Mutating a minibinder against a Xylella fastidiosa acyltransferase

We began with a 64-residue minibinder, four strands and a helix, sitting against loops near the C-terminal end of its target, acyl-ACP--UDP-N-acetylglucosamine O-acyltransferase from Xylella fastidiosa. All structures here were computed, and every effect on binding is a prediction drawn from them, not a measurement.

Target sequence: MIGGKTKIGRNSVIGTKVTITCNADIGNNVCIGKESKINNKVRIEDHVVIGESVSIGYNTHLGQSVNIGYNVHLGQSVSIGHKVHLGESVSVDDNVHIGESVSIGDYVHLGESVSIAKLACIARHASISHRACIGESVRVVEFARIAPGAIVSQ

Starting binder: REVEVEVVAPRSEFRRVVRRIVRDARREGATVEQRNLRNGAQRIVIRDRRGNVTVIDARAEEHQ

Co-folded model of the target and the binder:
Amino acid sequence: MIGGKTKIGRNSVIGTKVTITCNADIGNNVCIGKESKINNKVRIEDHVVIGESVSIGYNTHLGQSVNIGYNVHLGQSVSIGHKVHLGESVSVDDNVHIGESVSIGDYVHLGESVSIAKLACIARHASISHRACIGESVRVVEFARIAPGAIVSQ
Amino acid sequence: REVEVEVVAPRSEFRRVVRRIVRDARREGATVEQRNLRNGAQRIVIRDRRGNVTVIDARAEEHQ
Repeated sequence: MIGGKTKIGRNSVIGTKVTITCNADIGNNVCIGKESKINNKVRIEDHVVIGESVSIGYNTHLGQSVNIGYNVHLGQSVSIGHKVHLGESVSVDDNVHIGESVSIGDYVHLGESVSIAKLACIARHASISHRACIGESVRVVEFARIAPGAIVSQ
Repeated sequence: REVEVEVVAPRSEFRRVVRRIVRDARREGATVEQRNLRNGAQRIVIRDRRGNVTVIDARAEEHQ
């Protein structure tokens, strides 16, 4: 089901049981896996691959060549830069910003208003609490628990 | 500069996770010191070649 004023670019493939609501802007060569839900005012740039059972909240932006795994949840007003990878079962809360070329492992949770700078690598099962800031090229080890508001640089 | 990080892993994965942390740090040229704490927890101090210090308090989850 595709709502009004939604635009879908050339060569994009939409899986079965996908819901795309109003005012979505989906670029060229985008793949959206089955049973995914794309909310109002979502913008998805060219060459994005979205897995099955993905939920993308209102006003969220996916940059060019983003890859999103199975069972991922993106909240409202999330900004994801170019060439980002999100593993399976990742949960991203509202107002998160993810910079260019970031890699997020499976089962990672990003709390509300988290900021992750470009080239950072967040290993699987890490939990980044709300308002934390992860600096450029920082590597967060698996199962790490980053405290609310923490600033991790390097 | 010093950064403190908590790591909490399932008991079945704890040894592997700690080993991975130490191995990766040494591959980057860092000095690694490990101190055993109570109940099998560990404090891992990683000093990179620039003098930056990362302190990791690692412990296993307590659950079935």

The binder's first strand ran alongside the target, with backbone hydrogen bonds from E6 to target R145 and from V8 to target F143. Binder residues V7, A9, P10, E13 and V17 gathered around F143, while I21 rested on target V141. Salt bridges joined binder E13, R16 and E61 to target R124, E142 and R145, respectively. This design was our first baseline, and each variant was made from, and compared with, the best design up to that point.

Variant 1. The first mutation was I56Y, on the binder's fourth strand, where the isoleucine had no lasting contact with the target. Predicted binding was greatly improved, and this became the baseline. Y56 now lay against target V141, although binder V7 lost its contact with target A144. The longer aromatic side chain probably spanned a gap that isoleucine could not, covering more of a hydrophobic spot.

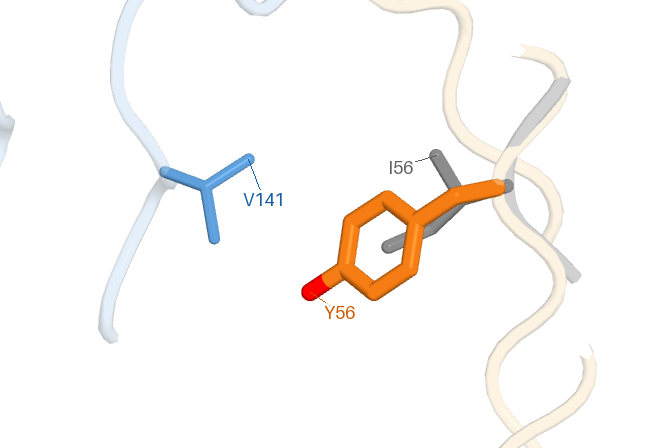
I56Y beside target V141, with the old side chain gray, the new one orange and target residues blue. Dashes in these pictures mark polar contacts in a single prediction; a bond that most other predictions lack is treated as absent in the text.

Variant 2. Next came R1K, E6S and R16Q. The binder's R1 had hydrogen-bonded to target S153 and Q154, E6 had lain against target R145, and R16 had paired with target E142 while sitting near the like-charged R124. The calculation disfavored the combination. K1 held only S153, S6 kept the backbone bond but lost the packing, and Q16 made no lasting contact. Binder R20 also came close to R124. Any of these changes could have contributed.

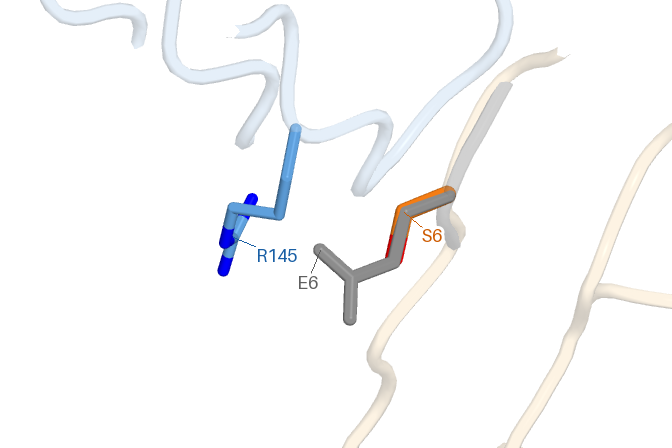
E6S with target R145.

Variant 3. R20K and I21T both altered the helix, where R20 had formed a salt bridge with target E142 and I21 had rested on target V141. This was a poorer predicted binder, and we kept the baseline. Each new residue only grazed its former partner. Lysine kept the charge but not the bridge, and the smaller, more polar threonine was plausibly a worse match for valine, though the two effects could not be separated.

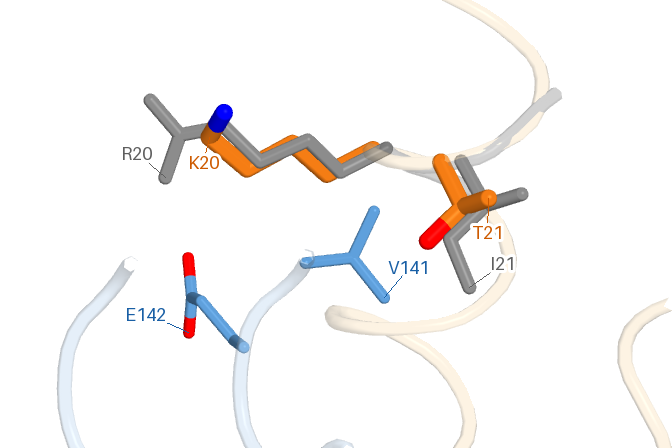
I21T and R20K with target V141 and E142.

Variant 4. Here A9I was paired with E13K. Both original residues had touched target F143, and E13 had also bridged to target R124, despite lying near the negative E142. The variant came out far behind in the prediction. No reliable binding position emerged, so there were no new contacts to read. A lysine facing an arginine could have been repelled, and isoleucine could have crowded the loop, but both explanations were conjecture.

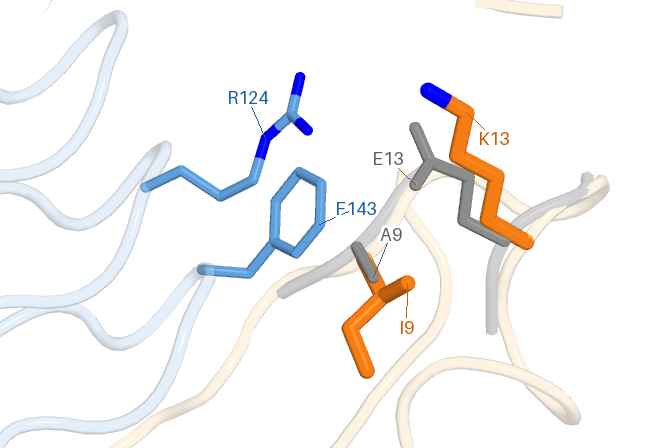
E13K and A9I with target R124 and F143.

Variant 5. E13M, on its own, replaced the glutamate that had paired with target R124 and leaned on target F143. The modelled interface deteriorated. Methionine still lay against F143, but the salt bridge was gone, as was the one between binder R16 and target E142. Hydrophobic contact alone apparently could not replace the charge pairing at this position.

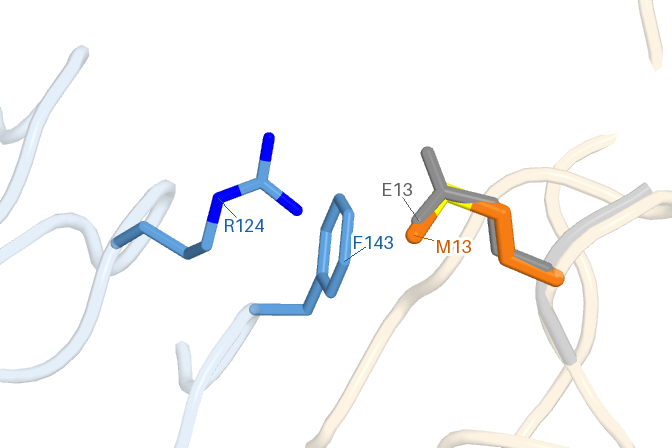
E13M with target R124 and F143.

Variant 6. We then had R1S with V5I. The binder's R1 had hydrogen-bonded to target S153 and Q154, while V5, on the first strand, had only brushed target A144 and I146. The calculation favored this variant, and both mutations were carried forward. S1 made no lasting contact, whereas I5 settled against I146. Isoleucine's extra carbon was the likelier source of the gain, although it was never tested alone. The arginine's contacts were evidently dispensable in this combination.

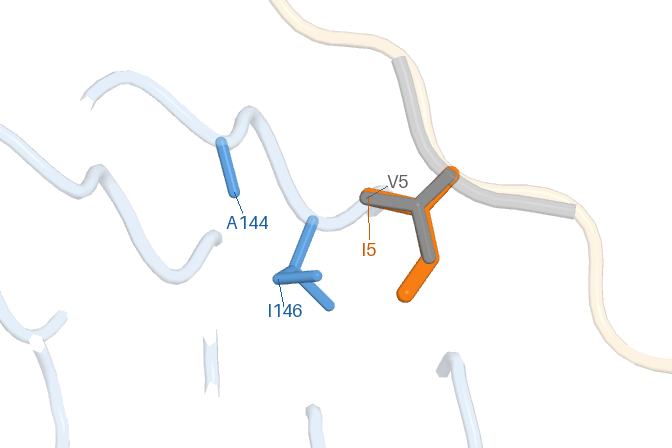
V5I with target A144 and I146.

Variant 7. E13R and R20K were introduced together. In the current baseline, E13 still engaged target R124 and F143, but R20 made only glancing contact with target E142. Predicted binding was reduced. R13 put a positive charge near R124 and no longer lay against F143, and binder R16 lost its bridge to E142. Since K20 grazed E142 much as arginine had, the charge reversal at position 13 was the stronger suspect.

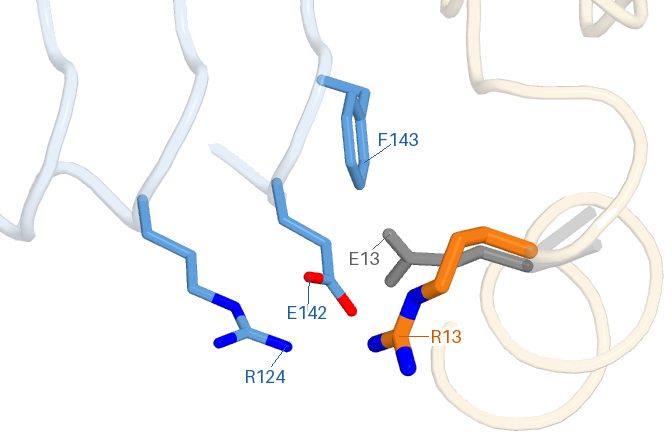
E13R with target R124, E142 and F143.

Variant 8. S12R changed a helix residue that had no persistent contact with the target. Predicted binding was essentially unchanged, and the baseline stayed. The arginine found no partner either. Although it was next to E13 in sequence, this position seemed to lie outside the interface, where added length and charge had little to act on.

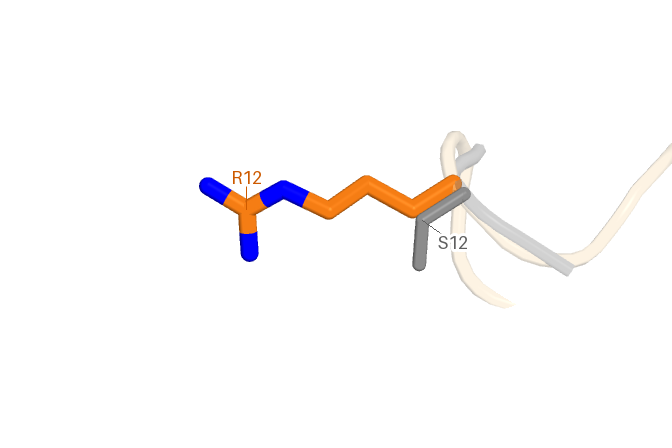
S12R, with no target residue close enough to be drawn.

Variant 9. E13N put a shorter, neutral amide in place of the glutamate that met target R124 and F143. The result was a poorer predicted binder. Asparagine made no salt bridge and only skimmed F143. Binder R16 was no longer close to the like-charged R124, but any relief from that was insufficient. Polarity alone did not appear to substitute for glutamate's charge and reach.

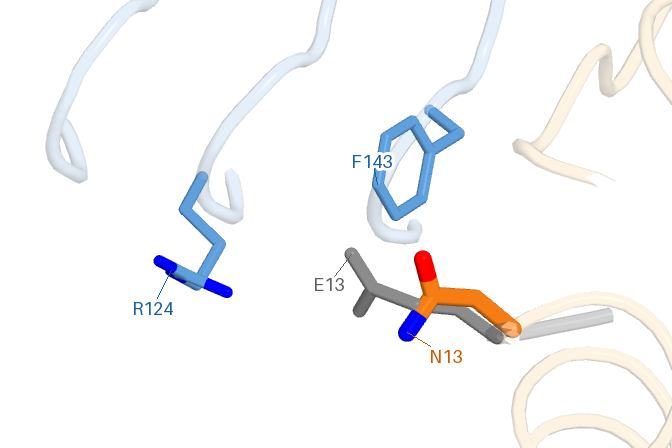
E13N with target R124 and F143.

Variant 10. This variant combined A9P, in the loop where alanine had touched target F143, with I46V, at a third-strand position that had no regular target contact. It came out about level in the prediction, and neither mutation was kept. P9 maintained the contact with F143, and V46 remained uninvolved. The loop could apparently accommodate a proline ring, with no clear benefit in this pairing.

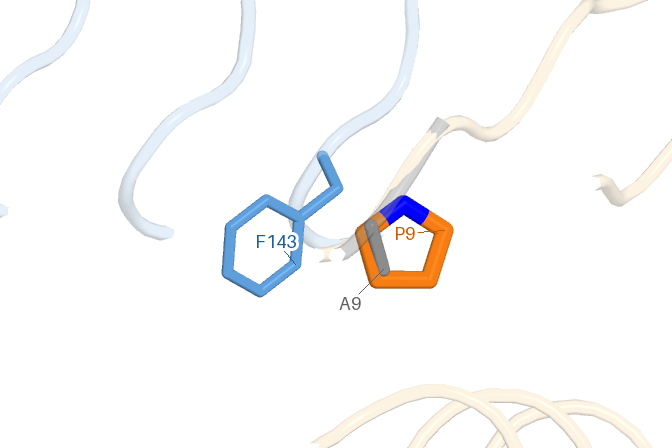
A9P with target F143.

Variant 11. R15E reversed the charge of a helix residue that had not engaged the target. The calculation showed no real preference, so we retained arginine. The glutamate likewise stayed clear of the target. Charge on this helix probably mattered only where a side chain had a target residue within reach.

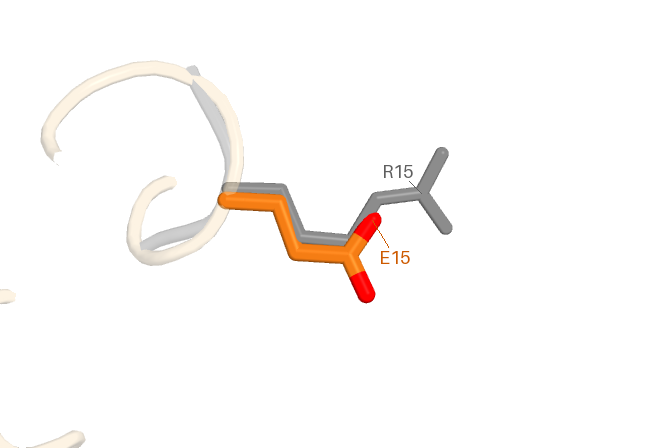
R15E, with no target residue close enough to be drawn.

Variant 12. E61A trimmed a glutamate near the binder's C-terminus. It had formed a salt bridge with target R145 in the starting design, but by now only brushed it. Predicted binding stayed about the same, as did the baseline. Alanine gave up that faint contact, suggesting that this peripheral glutamate had been contributing little.

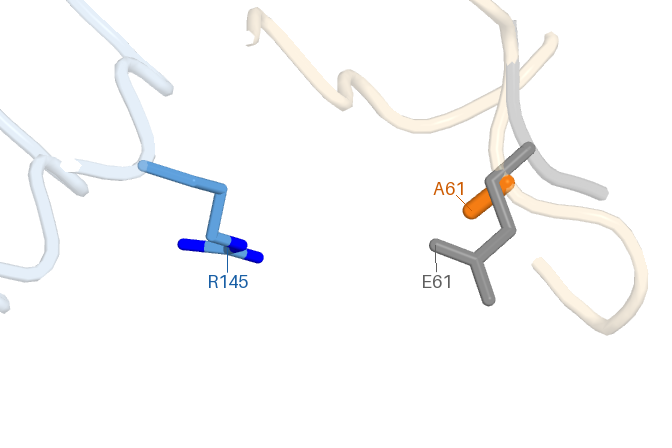
E61A with target R145.

Variant 13. T31R was on the binder's second strand, where threonine had made no sustained contact with the target. The modelled interface was neither better nor worse to any clear degree, and the mutation was left behind. Even the long arginine side chain picked up no partner, presumably because this site was too far from the binding surface.

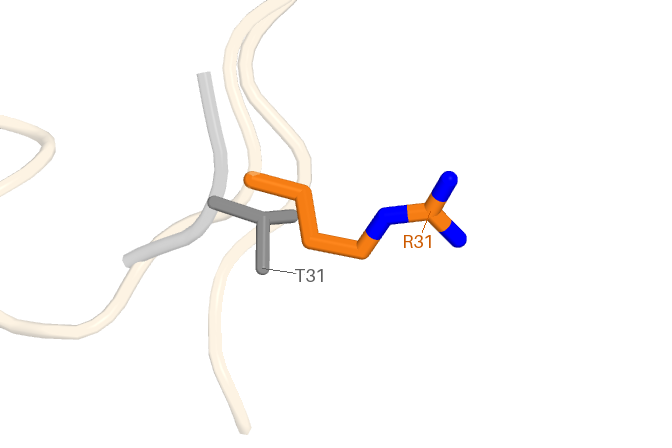
T31R, with no target residue close enough to be drawn.

Variant 14. E13S came with R59L. The binder's E13 had contacted target R124 and F143, while R59, on the fourth strand, had no stable contact in this baseline. The pair came out behind in the prediction. Neither new residue engaged the target. Serine's loss of both the salt bridge and the aromatic contact was the likely cause, in line with the other replacements of E13, though an effect of R59L could not be excluded.

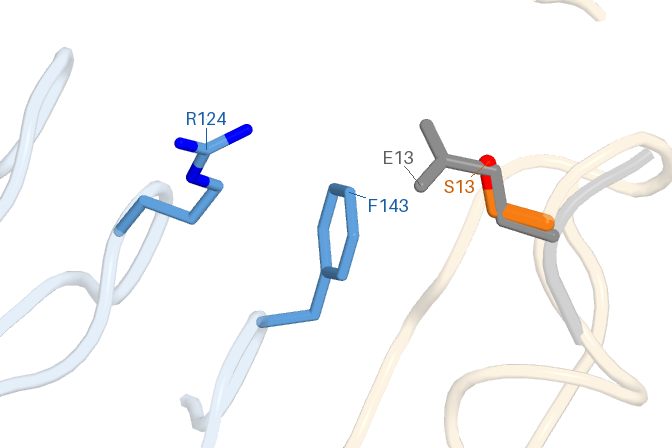
E13S with target R124 and F143.

Variant 15. P10V, R20Y and E61K were made at once. The binder's P10 had sat against target F143, while R20 and E61 had only grazed target E142 and R145, respectively. The calculation strongly disfavored this variant and gave it no dependable placement on the target. Losing proline might have reshaped the loop, tyrosine might have been too bulky, or lysine might have been repelled by R145. We could not tell these apart.

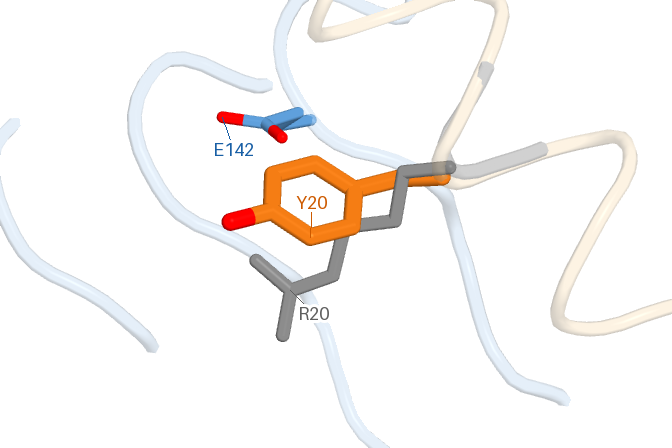
R20Y with target E142, shown with the variant laid onto the earlier design's pose.

Variant 16. This one brought together E4H, A9P and R35Q. Of the original residues, only A9 had a steady target contact, with F143. The variant was a better predicted binder, and all three mutations entered the baseline. P9 stayed against F143, while H4 and Q35 did not engage the target. The new contacts appeared elsewhere, at the target's terminal Q154, which hydrogen-bonded to binder S1 and nestled against binder V3 and N52. A small shift in seating could have been responsible, but no single mutation could be credited, particularly as A9P had made little difference alongside I46V.

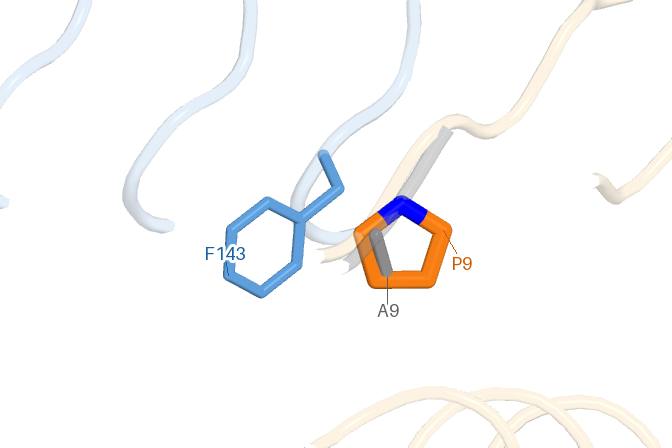
A9P with target F143.

Variant 17. P10S changed the second of the now adjacent prolines, which had rested against target F143. Predicted binding was sharply reduced. Serine hardly reached F143, and binder S1, V3 and V53 all lost contacts with target Q154. Proline offers both a nonpolar ring and a constrained backbone, so it probably covered the phenylalanine while also holding the loop in shape. That would fit the distant losses here and the result of the variant containing P10V.

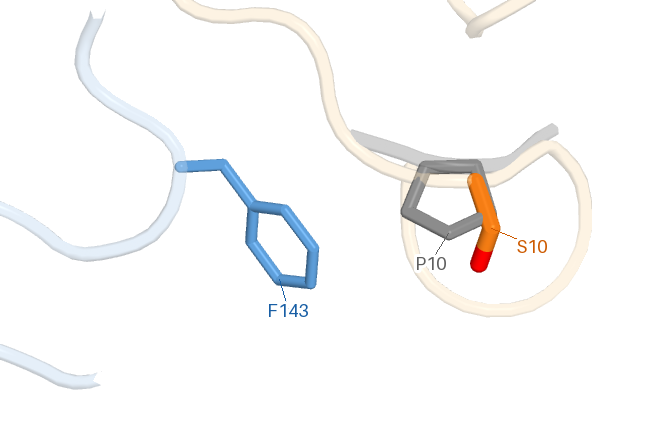
P10S with target F143.

Variant 18. S12R and I46V were combined, on the helix and third strand, at positions where neither original residue had a lasting target contact. The prediction was about even with the baseline, which we kept. Neither replacement engaged the target, consistent with their earlier appearances and with both sites lying outside the interface.

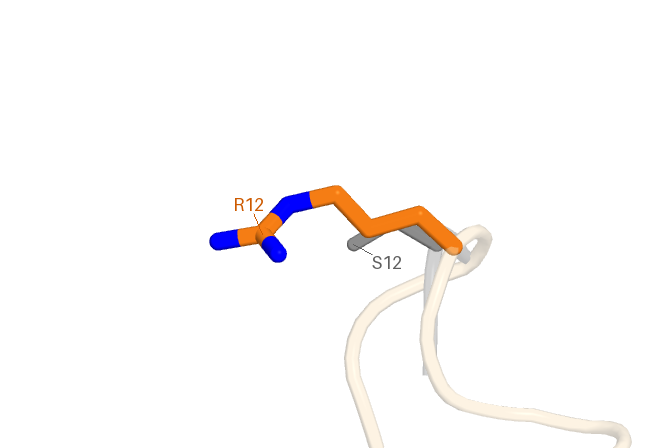
S12R, with no target residue close enough to be drawn.

The best design overall was variant 16, carrying R1S, E4H, V5I, A9P, R35Q and I56Y. It was a far better predicted binder than the starting design, and its interface was modelled with confidence.

Final binder: SEVHIEVVPPRSEFRRVVRRIVRDARREGATVEQQNLRNGAQRIVIRDRRGNVTVYDARAEEHQ

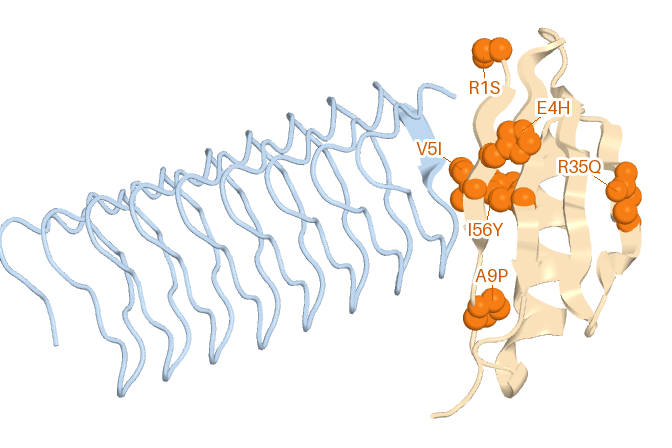
The whole final complex, with the target pale blue, the binder pale orange and side chains that differ from the start as orange spheres.

So what did this target want? The predictions favored a binder strand held by backbone hydrogen bonds from positions 6 and 8 to target R145 and F143, with nonpolar side chains on the nearby hydrophobic residues. Target F143 was the center, surrounded by binder V7, P9, P10, E13 and V17. Proline was strongly preferred at position 10, while position 9 accepted alanine or proline. Target V141 was best served by tyrosine at binder position 56, alongside I21, and target I146 by isoleucine at position 5.

Among the polar contacts, the predictions favored glutamate at binder position 13, able both to pair with target R124 and to lie against F143, with R16 bridging to target E142. The best design also gathered S1, V3, N52, V53 and T54 around target Q154.

The changes to avoid, by these calculations, were replacing P10 and making position 13 neutral or positive. Smaller, polar residues at 6, 16 and 21 also looked unpromising, though they were tested only in combinations. Mutations at 12, 15, 31 and 46, and alanine at 61, made little predicted difference.